# Shaping a minibinder against a HepT family toxin

A leucine near the target's C-terminus sits where side chains from two binder helices converge. The target is a HepT family RNase toxin from a type VII toxin-antitoxin system of Gammaproteobacteria, and its partner is a 64-residue minibinder. The structures here are computed rather than measured, so every effect on binding is a prediction.

Target sequence: MLDAYLDNLVEHSLECLQLLNEISLLASKGTLTKIEQSAAERQLQVLTEAAIGIAKHWVKQQQGSAPADAYSSFEKLSQLGLLTAEELGQWRKIIGLRNALVHDYLNFSREVLQQVLTQRHYLQVFDFIQQAVLALRSEP

Starting binder: MTEEEREKLEEILKSLRKYQIQIFLAIFRLFKNGGDKEIIRKLRKLWESYQEAIEIVEEILESN

Predicted starting complex, target first:
Amino acid sequence: MLDAYLDNLVEHSLECLQLLNEISLLASKGTLTKIEQSAAERQLQVLTEAAIGIAKHWVKQQQGSAPADAYSSFEKLSQLGLLTAEELGQWRKIIGLRNALVHDYLNFSREVLQQVLTQRHYLQVFDFIQQAVLALRSEP
Amino acid sequence: MTEEEREKLEEILKSLRKYQIQIFLAIFRLFKNGGDKEIIRKLRKLWESYQEAIEIVEEILESN
């Protein structure tokens, strides 16, 4: 069950990363079309949800149960010494951005999306996924 | 730091991330195929070394 979950998560997160890298290049050259913007927003949402899901699995592996809400999993990983305080602060920002994407509220702007893509802030999400996959594969 | 030096470091960072992902995929495939556990352990150490290198380059770019 966990192995199949990890296989699917790795495959889908790599697809998200590849498309985000392509859109990042387009964003660096100029203004994105609405189709490109929507694609990037969707990929950021999928990638972030993948990270939240695997963070819950990682906490469960460490202590037998996982928190219900997204941010609490990252807090727990920090308490366990698996994330630094600086990394946890970044995850608070990432979860905030994901909440804006999911709820379609006026908190997510074109300017923020442009920065995330041109500065490749999504890479830290994929870095976390790599770390979590390797941790889950090596220890029961 | 000069603009040329910054561009070189950004190019290095891109390469480090590319290779780290390749190492990650090698480890993942070895897990799926029941690969040698010692090889997997060494590749994990290599992956971690690339992570450390990436963090150093990012720190330099952020500070300058």

That leucine is the target's Leu134, part of a mostly helical site that mixes nonpolar and charged residues. Binder helix 1 runs along the site, and helix 2 joins it near Leu134. Each round mutates the best design so far and is judged against it.

## The aromatic face and its edge

What happens with Phe28→Arg in binder helix 1? The variant is predicted to bind far worse and is set aside. The phenylalanine lies against the target's Leu6, Asp7, Val10, Val133 and Arg137, whereas the arginine variant cannot be placed reliably. A long, positive side chain probably fits poorly among nonpolar residues and beside another arginine.

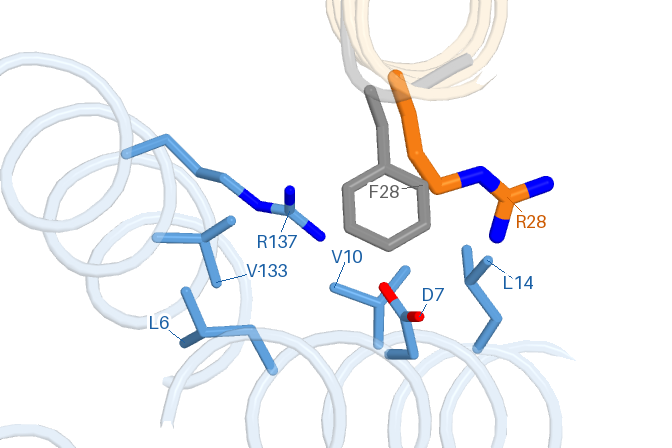
Phe28→Arg is overlaid on the earlier pose, with the old side chain gray, the new one orange, and target residues including Val10, Val133 and Arg137 blue. Here and below, any dashes link polar atoms that lie close in one sampled model; the text goes by what most predictions agree on, which may be fewer bonds.

How does Trp47→Leu in helix 2 fare? It is predicted to be strongly deleterious, so Trp47 stays. Tryptophan rests on the target's Gln130, Gln131 and Leu134 and hydrogen bonds to Gln130. With leucine, no dependable pose emerges, perhaps because this smaller side chain covers less surface and cannot form that bond.

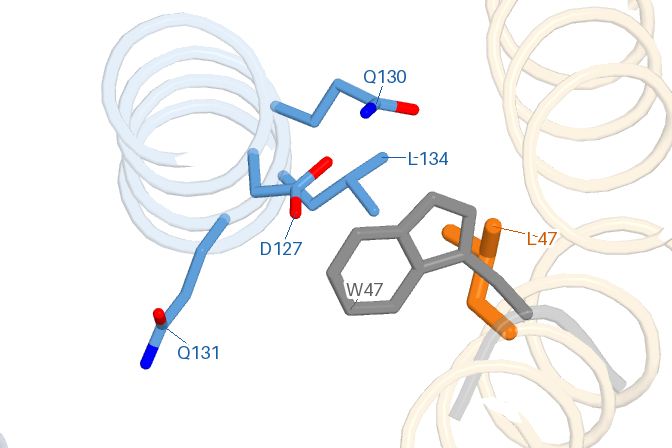
Trp47→Leu is overlaid on the earlier pose beside target Gln130, Gln131 and Leu134.

What does Arg17→Trp do in helix 1? This variant is inferior by the score and is dropped. Arginine contacts the target's Leu123 and forms a salt bridge with Asp127, while the variant's placement is uncertain. A flexible chain with a charged tip may suit this mixed surface better than a rigid ring.

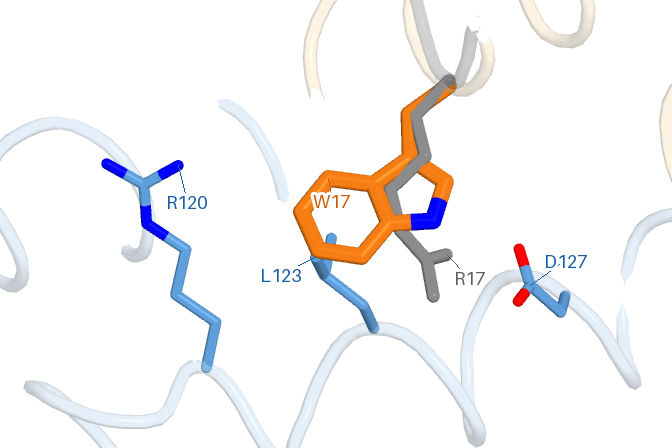
Arg17→Trp is overlaid on the earlier pose near target Arg120, Leu123 and Asp127.

And Phe24→Arg, further along the same helix? It is predicted to destabilize the complex greatly, leaving the starting design in place. Phe24 nestles among the target's Val10, Gln130, Val133 and Leu134, and the variant finds no convincing way to dock. Burying a charge in such nonpolar surroundings is likely costly.

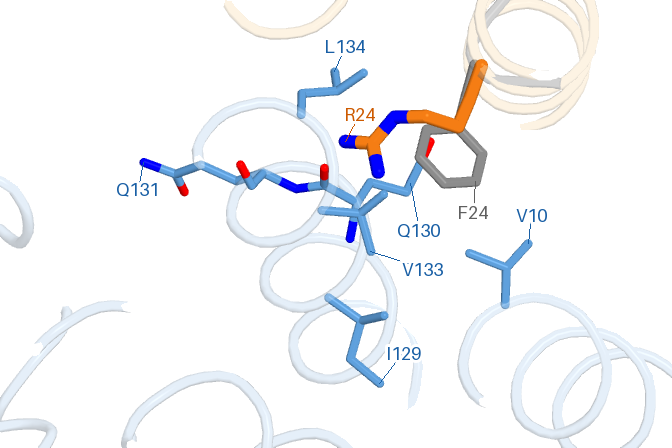
Phe24→Arg is overlaid on the earlier pose among target Val10, Gln130, Val133 and Leu134.

## The two ends of the site

What follows from Lys14→Glu in helix 1? The variant is predicted to bind better and becomes the best design so far. Lysine puts a positive charge near the target's Arg120, and glutamate turns that likely repulsion into a salt bridge. Elsewhere, binder Lys32 pairs with target Glu11, while binder Arg17 loses its bridge to Asp127 and binder Phe28 leaves Leu6.

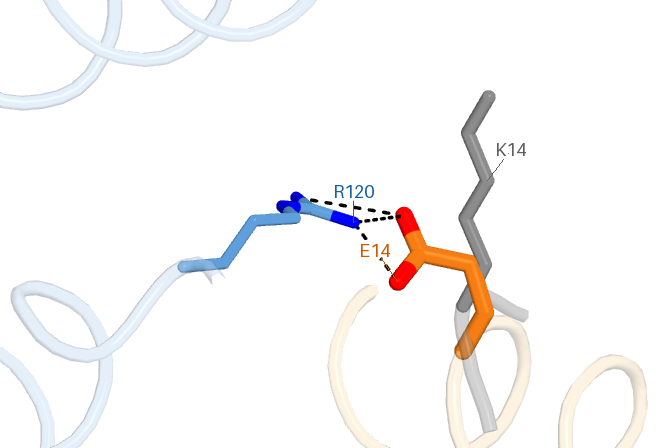
Lys14→Glu is shown with target Arg120.

How do Phe31→Tyr + Arg44→Trp, one on each helix, act together? The pair is far inferior by the score and is not kept. Tyr31 retains the old ring's contact with target Arg137 and adds Ser138. Trp44 still meets target Leu134, but lacks arginine's contact with Ser138 and its hydrogen bonds to the backbone of Leu134 and Arg137. Added bulk may be unwelcome, though neither mutation can be blamed alone.

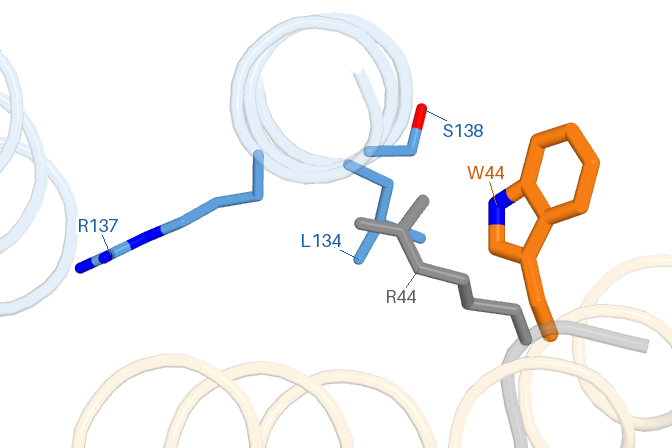
Arg44→Trp is shown with target Leu134, Arg137 and Ser138.

What comes of Phe28→Gly in helix 1? It is predicted to bind far worse, and Phe28 is retained. In this background the ring lies on target Asp7 and Val10. With glycine, the binder adopts a different pose in which position 28 only grazes target Phe126 and Gln130, so the result may reflect that rearrangement more than any local contact.

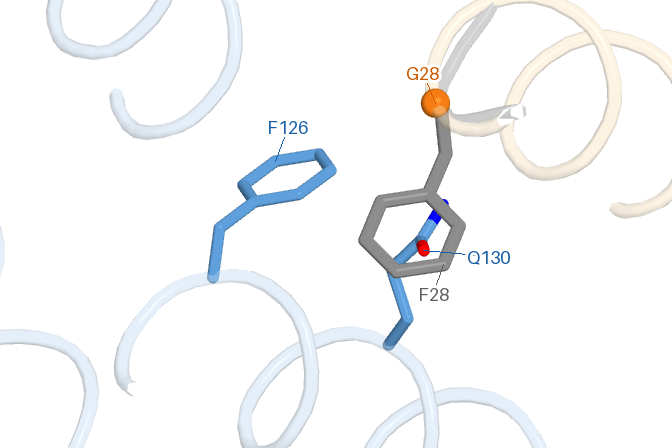
Phe28→Gly is shown near target Phe126 and Gln130, with the old binder overlaid on the new pose.

Where do Leu13→Tyr + Arg44→Met, on helices 1 and 2, take the design? Together they are predicted to stabilize the complex, and both are carried forward. Leu13 has no consistent partner, while Tyr13 brushes target Arg120 and Leu123. Met44 gives up arginine's hydrogen bonds and only skims target Leu134 and Ser138.

These light contacts explain little, and neither mutation is isolated. The gain may be indirect: binder Arg17 recovers its bridge to Asp127 and binder Phe28 regains Leu6 and Val133, although the bridge from binder Lys32 to Glu11 disappears.

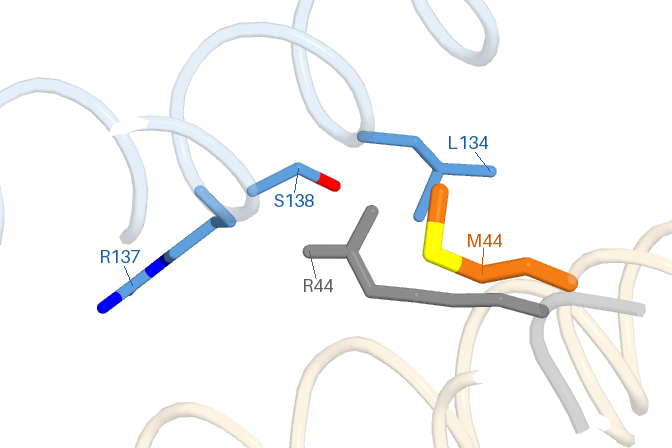
Arg44→Met is shown beside target Leu134, Arg137 and Ser138.

## The nonpolar strip under helix 1

What is the effect of Phe28→Arg + Phe31→Ile? The combination is predicted to be highly deleterious and is discarded. Arg28 forms a salt bridge with target Asp7 and keeps Val10, but loses Leu6 and Val133 and sits close to the positive Arg137. Ile31 touches Arg137 without the ring's reach to Ser138. Repulsion and poorer fit may outweigh the new bridge.

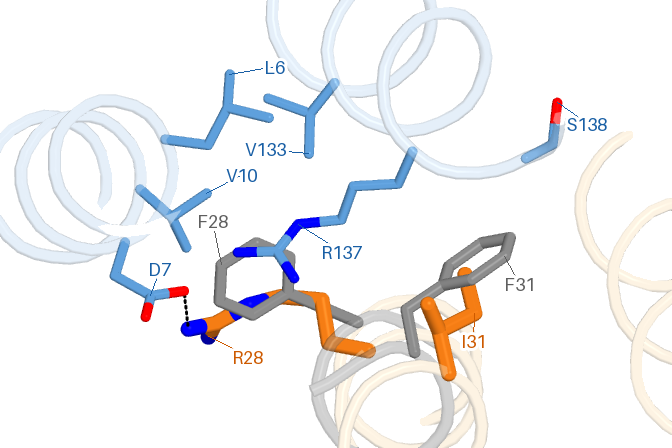
Phe28→Arg + Phe31→Ile is shown with target Asp7, Val10, Arg137 and Ser138.

How does the binder respond to Phe24→Asn + Phe28→Met? It is predicted to bind much worse, so neither mutation is adopted. Both original rings touch target Val10 and Val133, and the variant has no trustworthy pose. A small, polar asparagine plausibly suits this patch poorly, but its effect cannot be separated from methionine's.

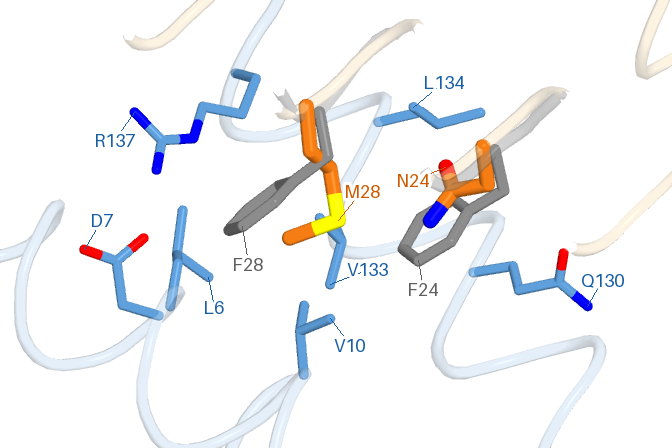
Phe24→Asn + Phe28→Met is overlaid on the earlier pose near target Val10, Val133 and Leu134.

What about Ile21→Phe? The variant is inferior by the score, and Ile21 stays. Isoleucine rests on target Phe126, and the larger ring also reaches Leu14 and Leu17. However, binder Phe28 shifts from target Leu6, Val133 and Arg137 toward Glu11, and binder Glu62 nears the like-charged target Glu86. Extra local packing seems to come at the expense of the wider fit.

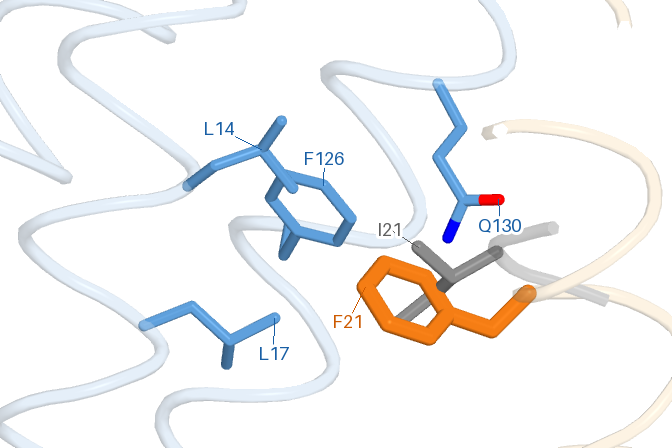
Ile21→Phe is shown among target Leu14, Leu17 and Phe126.

What results from Ile21→Glu + Trp47→Phe? The pair is predicted to destabilize the complex severely and is left behind. Glu21 trades packing on target Phe126 for glancing contact with Leu14, Leu17 and Gln130. Phe47 keeps target Gln130 and Leu134 but loses Gln131 and the hydrogen bond. Both a charge on a nonpolar surface and the missing bond could contribute.

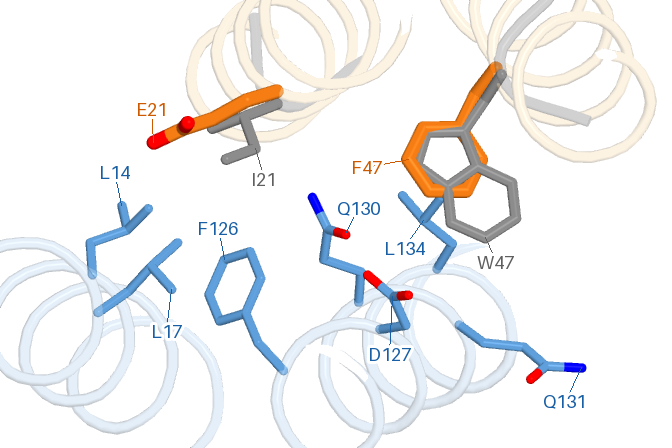
Ile21→Glu + Trp47→Phe is shown with target Leu14, Phe126, Gln130 and Leu134.

## The rim and the adjoining core

Does Met44→Leu in helix 2 make a difference? It is predicted to be roughly neutral, so Met44 remains. Leucine settles against target Leu134, where methionine only lightly touches Leu134 and Ser138. The position appears to accept either medium-sized nonpolar side chain.

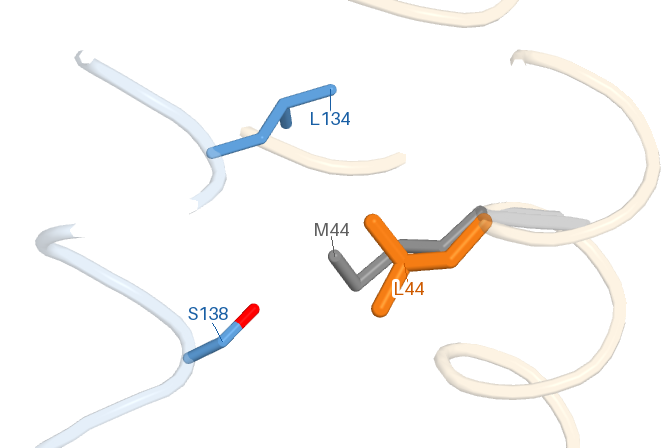
Met44→Leu is shown with target Leu134 and Ser138.

How does Glu14→Lys + Ile21→Phe in helix 1 compare? By the score it is far inferior, and it goes no further. Lys14 loses the salt bridge to target Arg120 and finds no steady partner. Phe21 adds target Leu14 to Phe126, while binder Phe28 again leaves Leu6, Val133 and Arg137. The drop exceeds that of Ile21→Phe alone, supporting a role for Glu14.

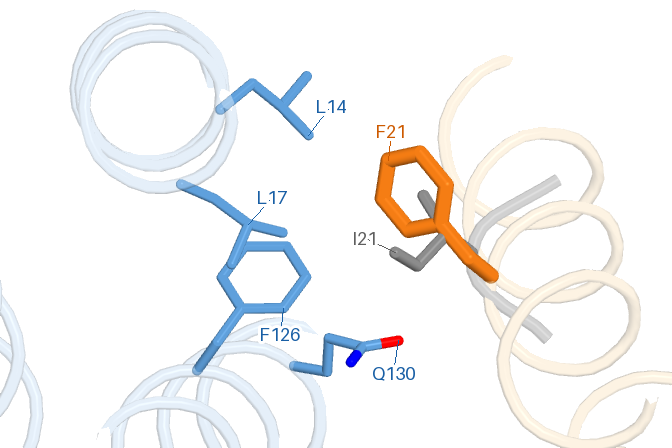
Ile21→Phe is shown beside target Leu14, Leu17, Phe126 and Gln130.

What does Phe31→Arg do, late in helix 1? The variant is predicted to bind worse, so Phe31 is kept. The ring lies on target Arg137 and Ser138. Arginine keeps Arg137 and hydrogen bonds to the backbone of Leu134, but loses Ser138. The bond may not repay the cost of bringing two positive side chains together.

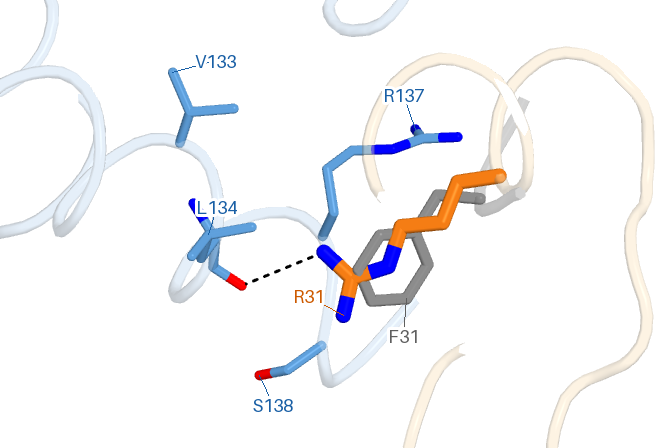
Phe31→Arg is shown with target Leu134, Arg137 and Ser138.

How does Phe28→Gly fare in the best design so far? Here it is predicted to be beneficial and is carried forward. The ring's contacts with target Leu6, Asp7, Val10, Val133 and Arg137 shrink to a faint touch on Arg137, which does not explain the gain. The same mutation is far inferior in the design lacking Tyr13 and Met44, where the pose changes, so its effect appears to depend on the rest of the binder.

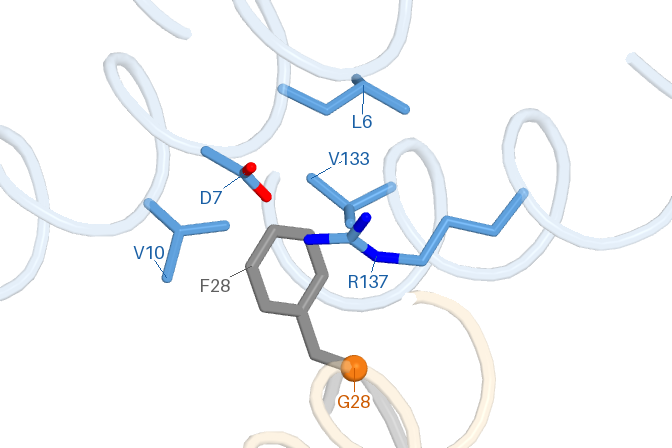
Phe28→Gly is shown with target Leu6, Asp7, Val10, Val133 and Arg137.

What happens with Phe24→Tyr + Lys32→Leu, both in helix 1? They are predicted to destabilize the complex greatly and are rejected. The binder shifts pose: Tyr24 leaves target Leu134, picks up Leu14 and Phe126, and makes a backbone hydrogen bond with Gln130. Leu32 lacks lysine's salt bridge to target Asp7 and lands on Leu123. Either the added hydroxyl or the lost charge could drive the shift.

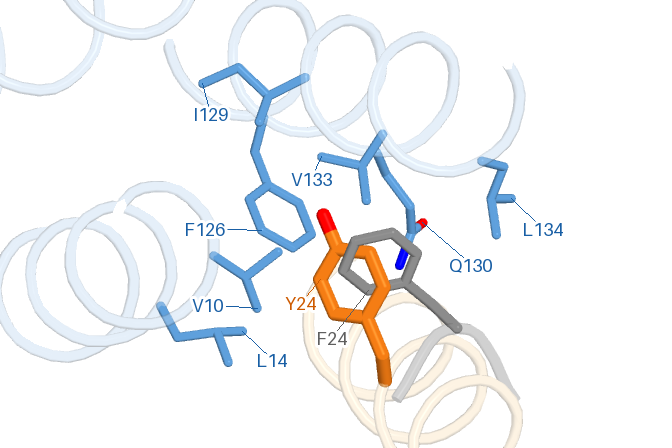
Phe24→Tyr is shown among target Val10, Leu14, Phe126, Gln130 and Leu134.

## The interface as a whole

The best design overall carries Leu13→Tyr + Lys14→Glu + Phe28→Gly + Arg44→Met and is predicted to bind far better than the start, with a confidently modeled interface.

Final binder: MTEEEREKLEEIYESLRKYQIQIFLAIGRLFKNGGDKEIIRKLMKLWESYQEAIEIVEEILESN

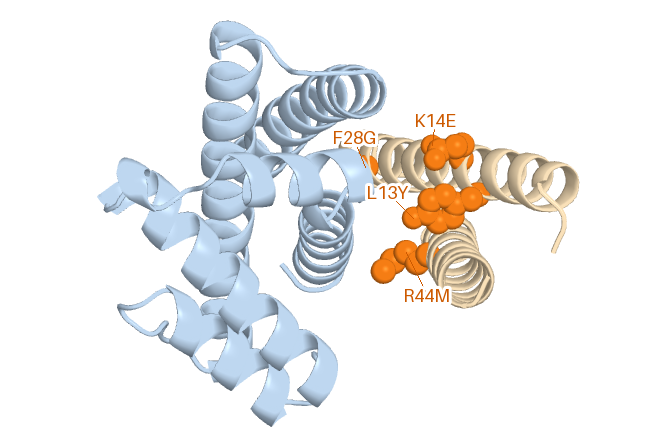
The final complex is shown with the target pale blue, the binder pale orange, and side chains that differ from the start as orange spheres.

The predictions favor a core built on binder Phe24, against target Val10, Val133 and Leu134, and binder Trp47, whose broad ring also hydrogen bonds to target Gln130. Beside them, they prefer a compact Ile21 on target Phe126 and Phe31 on target Arg137 and Ser138. At the edges they favor complementary charge, most clearly binder Glu14 opposite target Arg120, with Arg17 and Lys32 facing the target's Asp127 and Asp7.

Binder position 44 accepts methionine or leucine, and glycine at 28 is favored only in the design carrying Tyr13 and Met44. The predictions disfavor arginine at binder positions 24, 28 or 31, lysine at 14, tryptophan at 17, phenylalanine at 21 and a smaller side chain at 47. Because added contacts can accompany worse predicted binding, judge each mutation by how the whole binder sits on the target.